The target is a DUF4279 domain-containing protein from Pseudomonadota: MTAIKRLMQLDFQLLGTTTPPKEISTATGISPDVELEQGERNRELNLPRQNVWSIKSKVKSEVLAEHWEDLERSLKPSIVAIKDAAQTGRAVFTVVVTGEGRIPSIQIPSGMSMFAGLVNAVIDIDHLQY

The starting binder is an antibody Fv: VH: QVQLQESGPGLVKPSETLSLTCTVSGFSVRIFLVHWVRQAPGKGLEWLGVISPRKITDYNTPFTSRLTISVDTSKNQFSLKLSSVTAADTAVYYCARLNGNALDHWGQGTLVTVSS VL: EIVLTQSPDFQSVTPKEKVTITCRASQSIKEFLHWYQQKPDQSPKLLIKHATESISGIPSRFSGSGSGTDFTLTINSLEAEDAATYYCQQQFLVLLTFGQGTKLEIK

Modelled complex:
């Protein structure tokens, strides 16, 4: 049996905030990967349909804990600012798993679970199967 | 110009509550977090806590039962209350603005003496 | 809790000397360390952020280095006005803490 290649990505997002994304960046001191106000990309289609602020893990790994270790260095020091912004919208962790065949077990690190609880973040697991 | 200024009584009796105000200007209190830090005479800096524009707080562990930090965004004012004070709480109290993860602007500080 | 230990506690220094101050963290804090200067009877002033990043308006003789647990503030040609107490500060994980301070005096 050939080895099955899987891709994993972890993103943290603040969505639909009334706090503008640029102000979230200022308050957290984080340079996000996405920093868009509603409609900024396409005013006629209203895209994005809400304010979006997000950071993405930069590691390549099939282990969620390693993606979390990458993000936590930015997120944990800024937890008060993140909680503040999240009150005006919603916080989401998105775990994207891309690949073929049987979906592997996904182990959520205890630190990630605790952080998600503290900021009221949903953990959304998105399987992209071919 | 970014300015922070602490005010309050210079003398507080033991067992009473220390109350301080930090009045700010030159930056948006709806964006930036403000921290409180103190310094006992001849000693180092001690972080007390932080408050966000929407009143999310975090306090240094020794102070969690005695410390309350609050904000009134309409007045550009932050407040600190420390209950049940003793002589060990004699210090200069500072408020400071967090920009990113560093304290880039500080008030001039106000000395509070706890004495009978 | 993350403890920051500075060395030395006190140093008597001569103008024009190169001076180094160290800060050691009890566990890795990566690059999340900042340096402050406090002159007598003044508020602290931010000198260096994120271990190595310079601050606008701070003389270029001040530089920072290190990561993980060991950090250094360097003053490459000390001036008399640099007589002050220097603090390191971290905000890695949750709690913000300061080192105990390093006092520099001229002579």
């Amino acid at each position: 049996m050939t080895a099955i290649k899987r891709l994993m990505q972890l993103d943290f997002q603040l969505l639909g905030t009334t706090t503008p994304p640029k102000e979230i960046s200022t308050a957290t001191g984080i340079s996000p990967d996405v920093e868009l106000e509603q409609g900024e990309r396409n005013r006629e289609l209203n895209l994005p349909r809400q304010n979006v602020w997000s950071i993405k893990s930069k590691v390549k790994s099939e282990v969620l804990a390693e993606h979390w270790e990458d993000l936590e260095r930015s997120l944990k020091p800024s937890i008060v600012a993140i909680k503040d912004a999240a009150q005006t919208g919603r916080a989401v962790f998105t775990v994207v798993v891309t690949g073929e065949g049987r979906i592997p077990s996904i182990q959520i690190p205890s630190g990630m679970s605790m952080f998600a609880g503290l900021v009221n973040a949903v953990i959304d697991i998105d399987h992209l199967q071919y | 110009q970014v300015q922070l200024q602490e005010s309050g009584p210079g003398l507080v009796k033991p067992s009473e509550t220390l109350s301080l105000t930090c009045t700010v200007s030159g930056f948006s209190v709806r964006i930036f977090l403000v921290h409180w830090v103190r310094q006992a005479p001849g000693k180092g800096l001690e972080w007390l806590g932080v408050i966000s524009p929407r009143k999310i707080t975090d306090y240094n562990t020794p102070f969690t039962s005695r410390l309350t930090i609050s904000v009134d965004t309409s007045k550009n004012q932050f407040s600190l209350k420390l209950s049940s004070v003793t002589a060990a709480d004699t210090a200069v109290y500072y408020c400071a603005r967090l920009n990113g993860n560093a304290l880039d602007h500080w008030g001039q500080g106000t000395l509070v003496t706890v004495s009978s | 809790e993350i403890v920051l230990t500075q060395s030395p506690d006190f140093q008597s220094v001569t103008p024009k000397e190169k001076v180094t101050i160290t800060c050691r963290a009890s566990q890795s804090i990566k690059e999340f360390l900042h340096w402050y200067q406090q002159k007598p009877d003044q508020s602290p002033k931010l000198l260096i952020k994120h271990a190595t990043e310079s601050i606008s308006g701070i003389p270029s003789r001040f530089s920072g280095s290190g990561s993980g647990t060991d950090f250094t503030l360097t003053i490459n040609s000390l001036e008399a006005e640099d007589a002050a107490t220097y603090y390191c500060q971290q905000q890695f994980l949750v709690l913000l803490t300061f080192g105990q301070g390093t006092k520099l005096e001229i002579k």

The site is mostly helical. Antibody residues carry H: or L: for the heavy or light chain and are numbered sequentially along each; target residues have no prefix. In CDR-H2, H:S52, H:R54 and H:I56 gather around the acidic D84. CDR-H1 rests against E23, T26, V80 and A81, while the light chain meets the basic R73 and K76. All structures and binding outcomes here are computer predictions, not measurements.

Trial 1 pairs H:R54T with H:N99M, and predicted binding deteriorates sharply. H:R54 starts with a salt bridge and backbone hydrogen bond to D84, a hydrogen bond to T19, and packing against D84 and T88; H:N99 only grazes T26. The variant cannot be placed reliably. Threonine may be too short to span D84 and T88, though either change could be responsible.

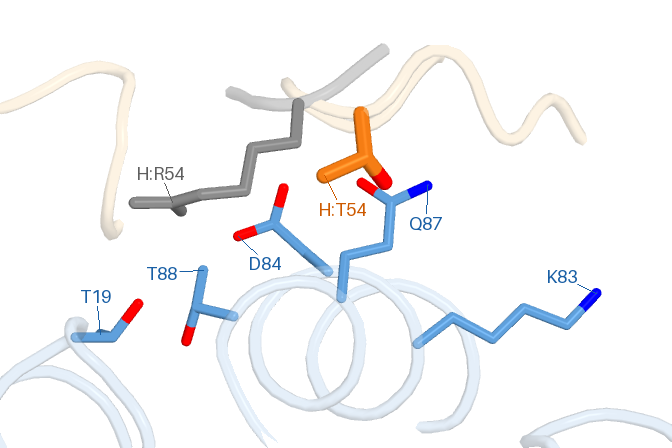
H:R54T overlaid on the earlier pose near T19, D84 and T88, with the old side chain gray, the new one orange and target residues blue. Throughout, dashed lines are the polar contacts of just the one model drawn; the text follows the consensus of the predictions, so the two can differ.

What H:I56R does in trial 2 is greatly reduce predicted binding. The isoleucine lies against V80, K83, D84 and Q87. Arginine yields no dependable pose, but a long, positive side chain plausibly fits poorly beside K83.

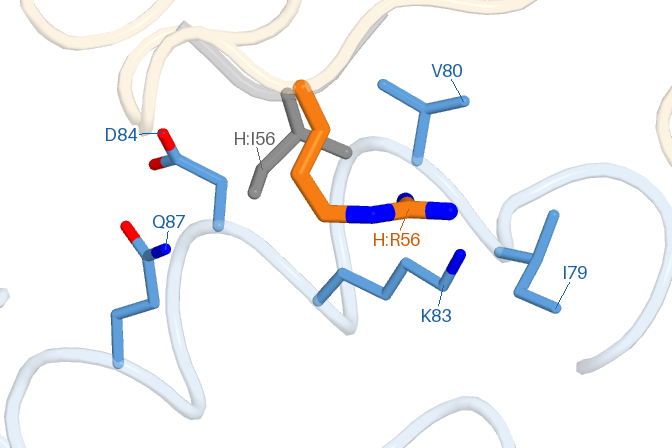
H:I56R overlaid on the earlier pose, with V80, K83, D84 and Q87.

Trial 3, H:L98F with L:L93S, is predicted to enhance affinity, and both changes carry forward. Neither residue at H:98 holds a steady target contact. Serine gives up the packing of L:L93 against K76, while L:Q91 settles against P77. The loops may sit better, but the contacts do not show which change helps.

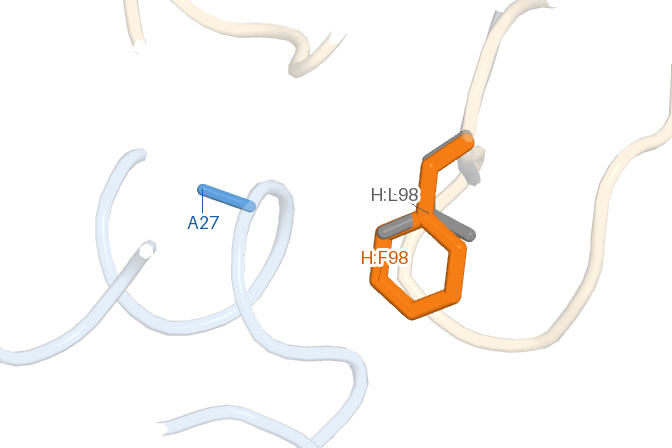
H:L98F, shown with A27.

Trial 4 combines H:V50L, H:S52H, H:I56L and L:K30L. Of the two, the best design so far is much the better predicted binder. In that design H:S52 hydrogen-bonds to D84 and H:I56 lies along K83, D84 and Q87, while H:V50 just brushes V80 and L:K30 brushes E69. Histidine might crowd D84, but there is no trustworthy pose to check.

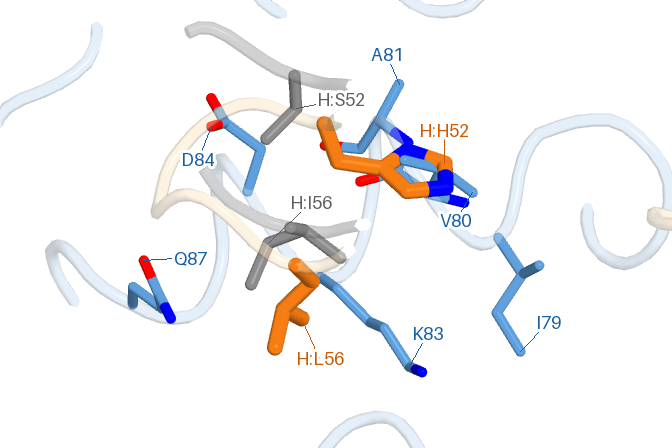
H:I56L and H:S52H overlaid on the earlier pose, near V80, K83 and D84.

With H:P53K in trial 5, the modelled association seems to weaken. Proline scarcely reaches D84, whereas lysine packs against it and forms a salt bridge, and H:R54 adds contacts with T18 and Q87. These gains do not explain the decline. Perhaps proline's rigid ring holds the loop in a useful shape.

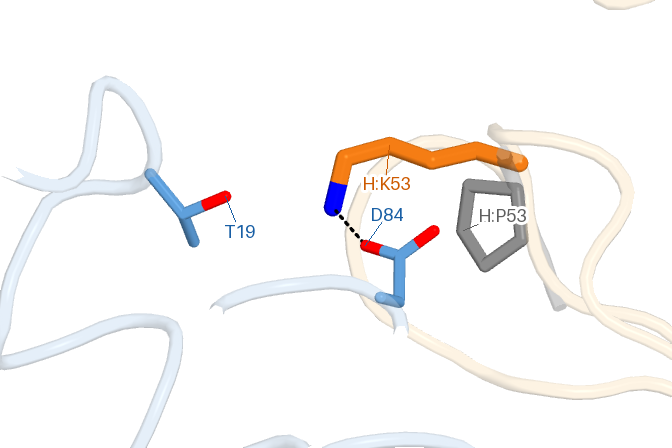
H:P53K, shown with T19 and D84.

Trial 6 brings H:R54L, H:I56A, H:G100M and L:K30W, which together cut predicted binding steeply and leave the pose uncertain. The first two shorten side chains that pack around D84. The others add bulk where contact was faint, H:G100 by A27 through G29 and L:K30 by E69. Lost packing and crowding could both contribute.

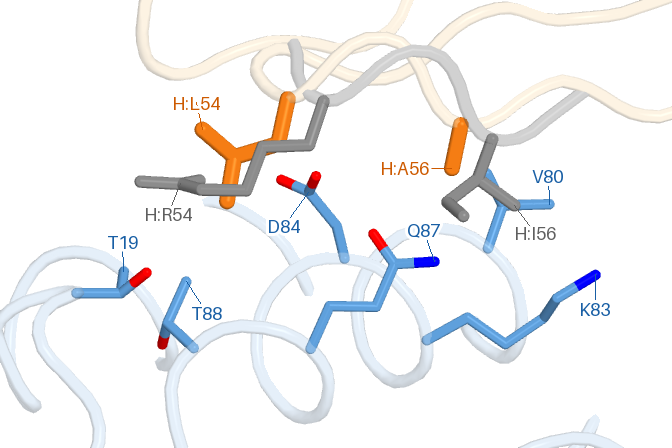
H:R54L and H:I56A, with T19, K83, D84, Q87 and T88.

Trial 7 tries H:I56R on the updated design, and it comes out as affinity-reducing in the prediction. Isoleucine's packing along K83, D84 and Q87 shrinks to K83 alone. Arginine does hydrogen-bond to the backbone of V80, but its charge sits close to that of K83, so repulsion could account for both this result and trial 2.

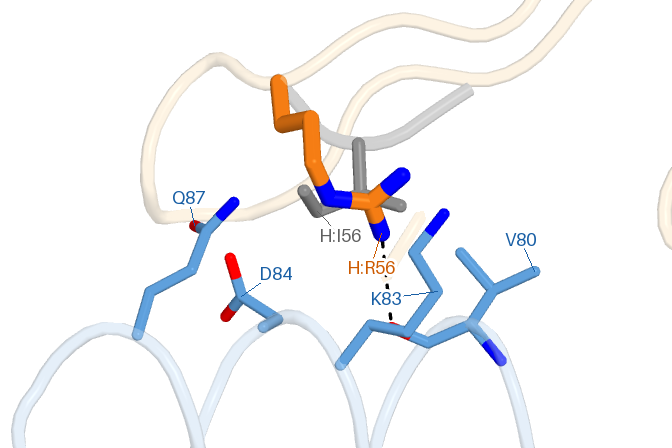
H:I56R beside V80, K83, D84 and Q87.

Trial 8 sets L:Q91Y against the best design so far, and neither is clearly the better predicted binder, so glutamine stays. Both side chains pack against P77, and tyrosine finds no additional partner.

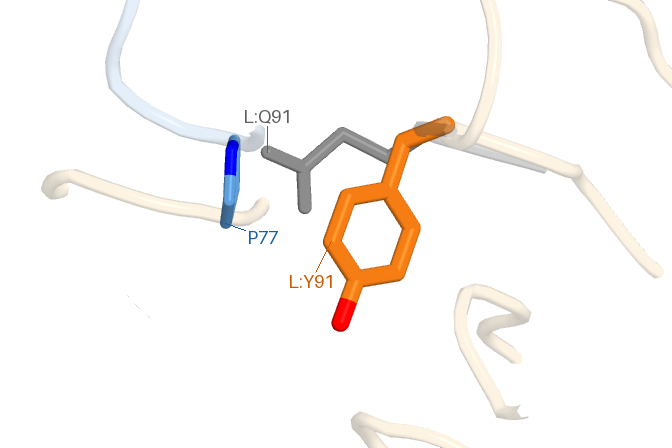
L:Q91Y beside P77, with the old binder overlaid on the new pose.

With H:G100Y in trial 9, predicted binding deteriorates. Glycine skims A27, T28 and G29, while tyrosine makes no lasting contact despite its size. The loop may need glycine's compactness or backbone freedom here.

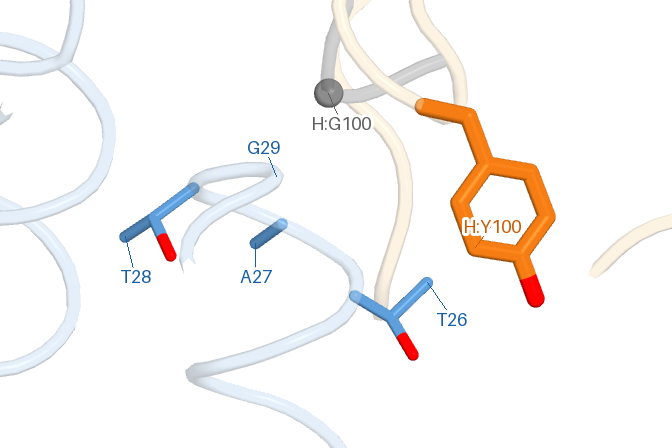
H:G100Y, with T26, A27, T28 and G29.

What L:Q91F does in trial 10 is boost predicted binding, and it joins the best design so far. Phenylalanine packs against P77, as glutamine did. Aromatic faces often suit proline rings, but tyrosine brought no gain, so the advantage may depend on having no polar hydroxyl to accommodate.

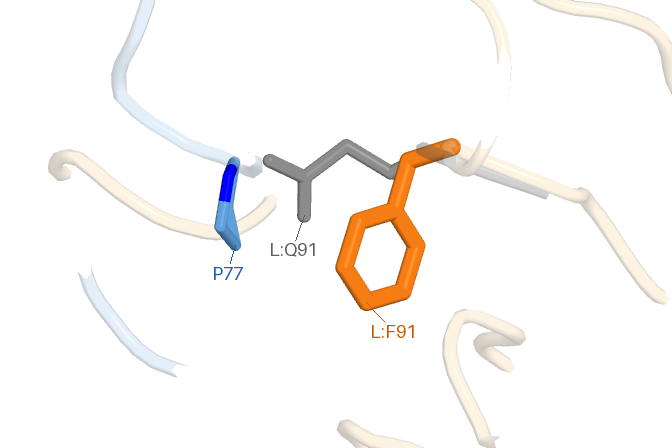
L:Q91F beside P77, with the old binder overlaid on the new pose.

Trial 11, combining H:F32P, H:N99M, L:E31Y and L:F92Q, is computed to be strongly affinity-reducing. Proline loses the contact of H:F32 with T26, and neighboring H:I31 lets go of E23, T26 and A27. L:Y31 trades a salt bridge with R73 for packing there and hydrogen bonds to the backbone of E69 and R73. L:Q92 keeps its backbone hydrogen bond to K76 but loses the packing. New contacts, H:M99 with T26 and H:N101 with P77, apparently cannot compensate. A distorted CDR-H1 is one possible cause.

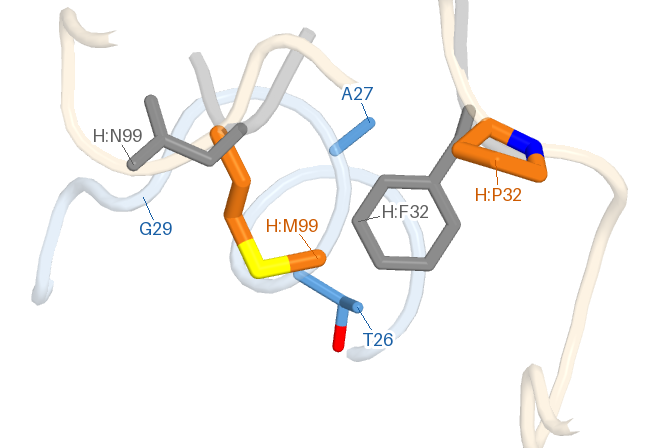
H:N99M and H:F32P, with T26, A27 and G29.

Trial 12 makes H:S52R, H:P53N, H:F98V and H:G100Q. The best design so far is the better predicted binder by a wide margin. It has hydrogen bonds from H:S52 to D84 and from the H:G100 backbone to S78, with H:P53 grazing D84 and H:F98 grazing P77 and S78. The variant has no reliable pose; enlarging two small residues may be part of the reason.

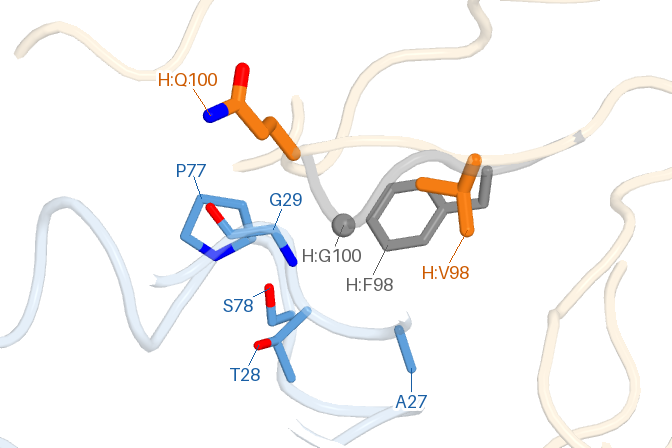
H:G100Q and H:F98V overlaid on the earlier pose, near T28, P77 and S78.

With H:F32Y, H:L33D, H:R54Y and H:I56N in trial 13, the modelled association deteriorates badly. All four original residues pack against the target: H:F32 at T26, H:L33 at V80 and A81, and the other two around D84. The new contacts are uncertain, but aspartate seems a poor match for a nonpolar patch near an acid.

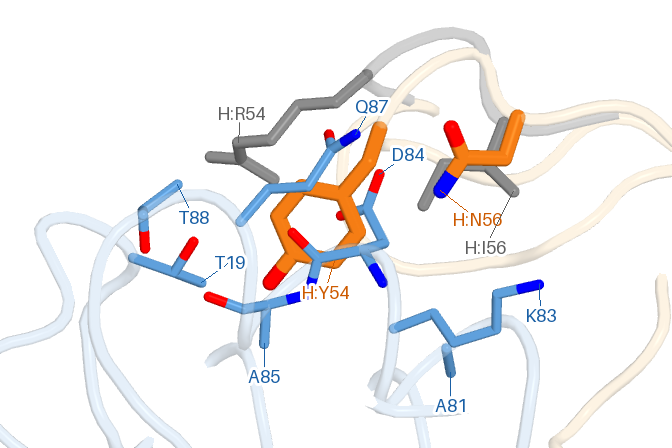
H:R54Y and H:I56N overlaid on the earlier pose, near K83, D84, Q87 and T88.

Trial 14 introduces H:N101Q, L:E31K, L:F91Q and L:F92D, which leave predicted binding about where it was and are not kept. Where H:N101 only brushed P77, the longer glutamine hydrogen-bonds to S78 and the T28 backbone. L:Q91 retains packing against P77 and bonds to its backbone, and L:D92 swaps packing against K76 for a salt bridge. However, L:K31 loses the salt bridge to R73, and L:K30 ends up near the like-charged K76. Gains and losses may cancel.

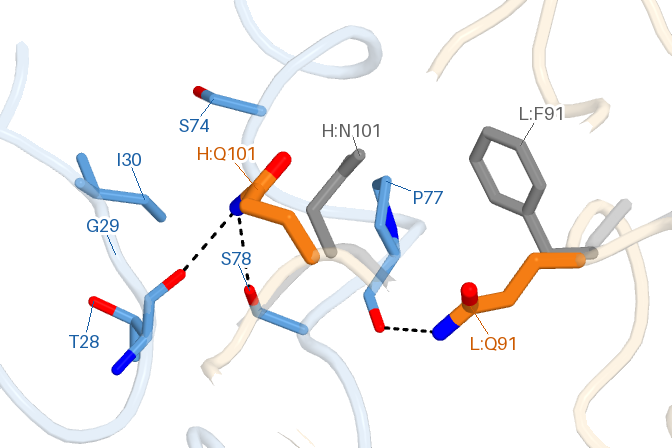
H:N101Q and L:F91Q, with T28, S74, P77 and S78.

Trial 15, with H:D58Y, H:N99G, H:N101Q and L:F91Q, is predicted to enhance affinity, and all four carry forward. H:D58 hardly reached V80, but tyrosine covers it and hydrogen-bonds to K83. H:Q101 packs against P77 and hydrogen-bonds to S78 and the backbones of T28 and S74, linking two stretches of the target. H:G99 gives up faint contacts with T26 through G29, and L:Q91 stays against P77. Elsewhere, the light chain gains packing at E72, P77 and V80, while H:G100 loses its bond to S78. The added reach at H:58 and H:101 is a plausible explanation, though no change is tested alone.

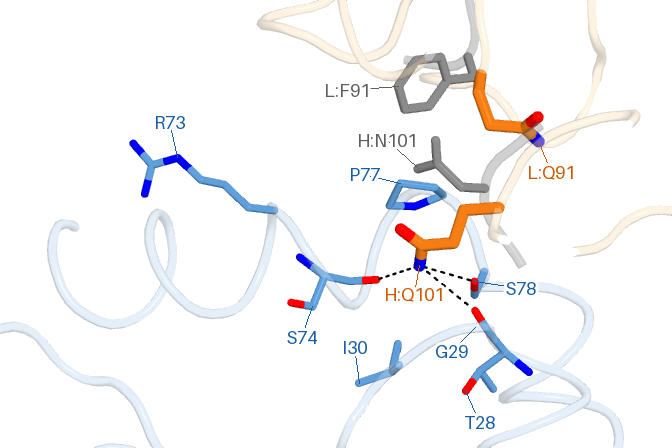
H:N101Q and L:F91Q, with T28, R73, S74, P77 and S78.

Trial 16 compares H:R54Q with the best design so far, and the prediction prefers neither, so arginine stays. Glutamine loses the D84 salt bridge and the T19 hydrogen bond, yet keeps the backbone bond to D84 and the packing against D84 and T88. That suggests fit matters more here than charge.

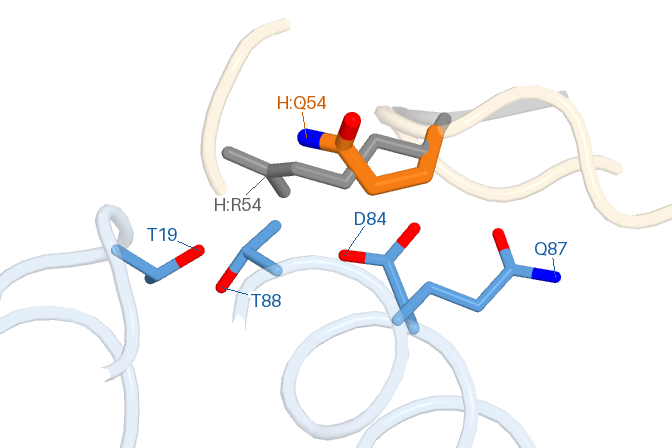
H:R54Q, with T19, D84, Q87 and T88.

The best design overall comes from trial 15 and is predicted to bind far better than the start. It carries H:D58Y, H:L98F, H:N99G, H:N101Q and L:L93S, with L:91 back at glutamine: VH: QVQLQESGPGLVKPSETLSLTCTVSGFSVRIFLVHWVRQAPGKGLEWLGVISPRKITYYNTPFTSRLTISVDTSKNQFSLKLSSVTAADTAVYYCARFGGQALDHWGQGTLVTVSS VL: EIVLTQSPDFQSVTPKEKVTITCRASQSIKEFLHWYQQKPDQSPKLLIKHATESISGIPSRFSGSGSGTDFTLTINSLEAEDAATYYCQQQFSVLLTFGQGTKLEIK

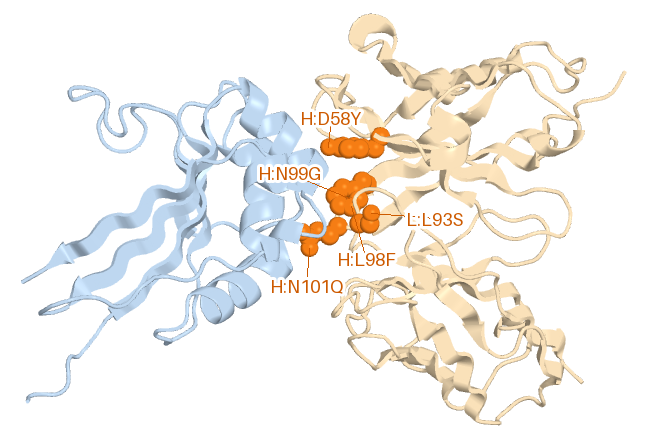
The final complex, with the target pale blue, the binder pale orange and side chains that differ from the start as orange spheres.

Against this target, the predictions favor a close fit around D84: a small hydrogen-bonding serine at H:52, proline at H:53, a long polar arginine or glutamine at H:54, and nonpolar isoleucine at H:56. They favor hydrophobic cover for V80, from H:L33, H:Y58 and L:V94, and for T26, from H:I31 and H:F32. Around P77 and S78, the preferred combination has a hydrogen-bonding glutamine at H:101, glycine at H:100 and phenylalanine at H:98, while L:91 can be glutamine or phenylalanine depending on its neighbors. The light chain matches charges, L:K30 with E72 and L:E31 with R73, and lays the rings of L:F32 and L:F92 against K76.

The clearest things to avoid are arginine at H:56, lysine at H:53 and tyrosine at H:100, each of which lowers predicted binding on its own. Bulk at H:52, proline at H:32 and an acid at H:33 also look unfavorable, though that evidence comes only from combined changes.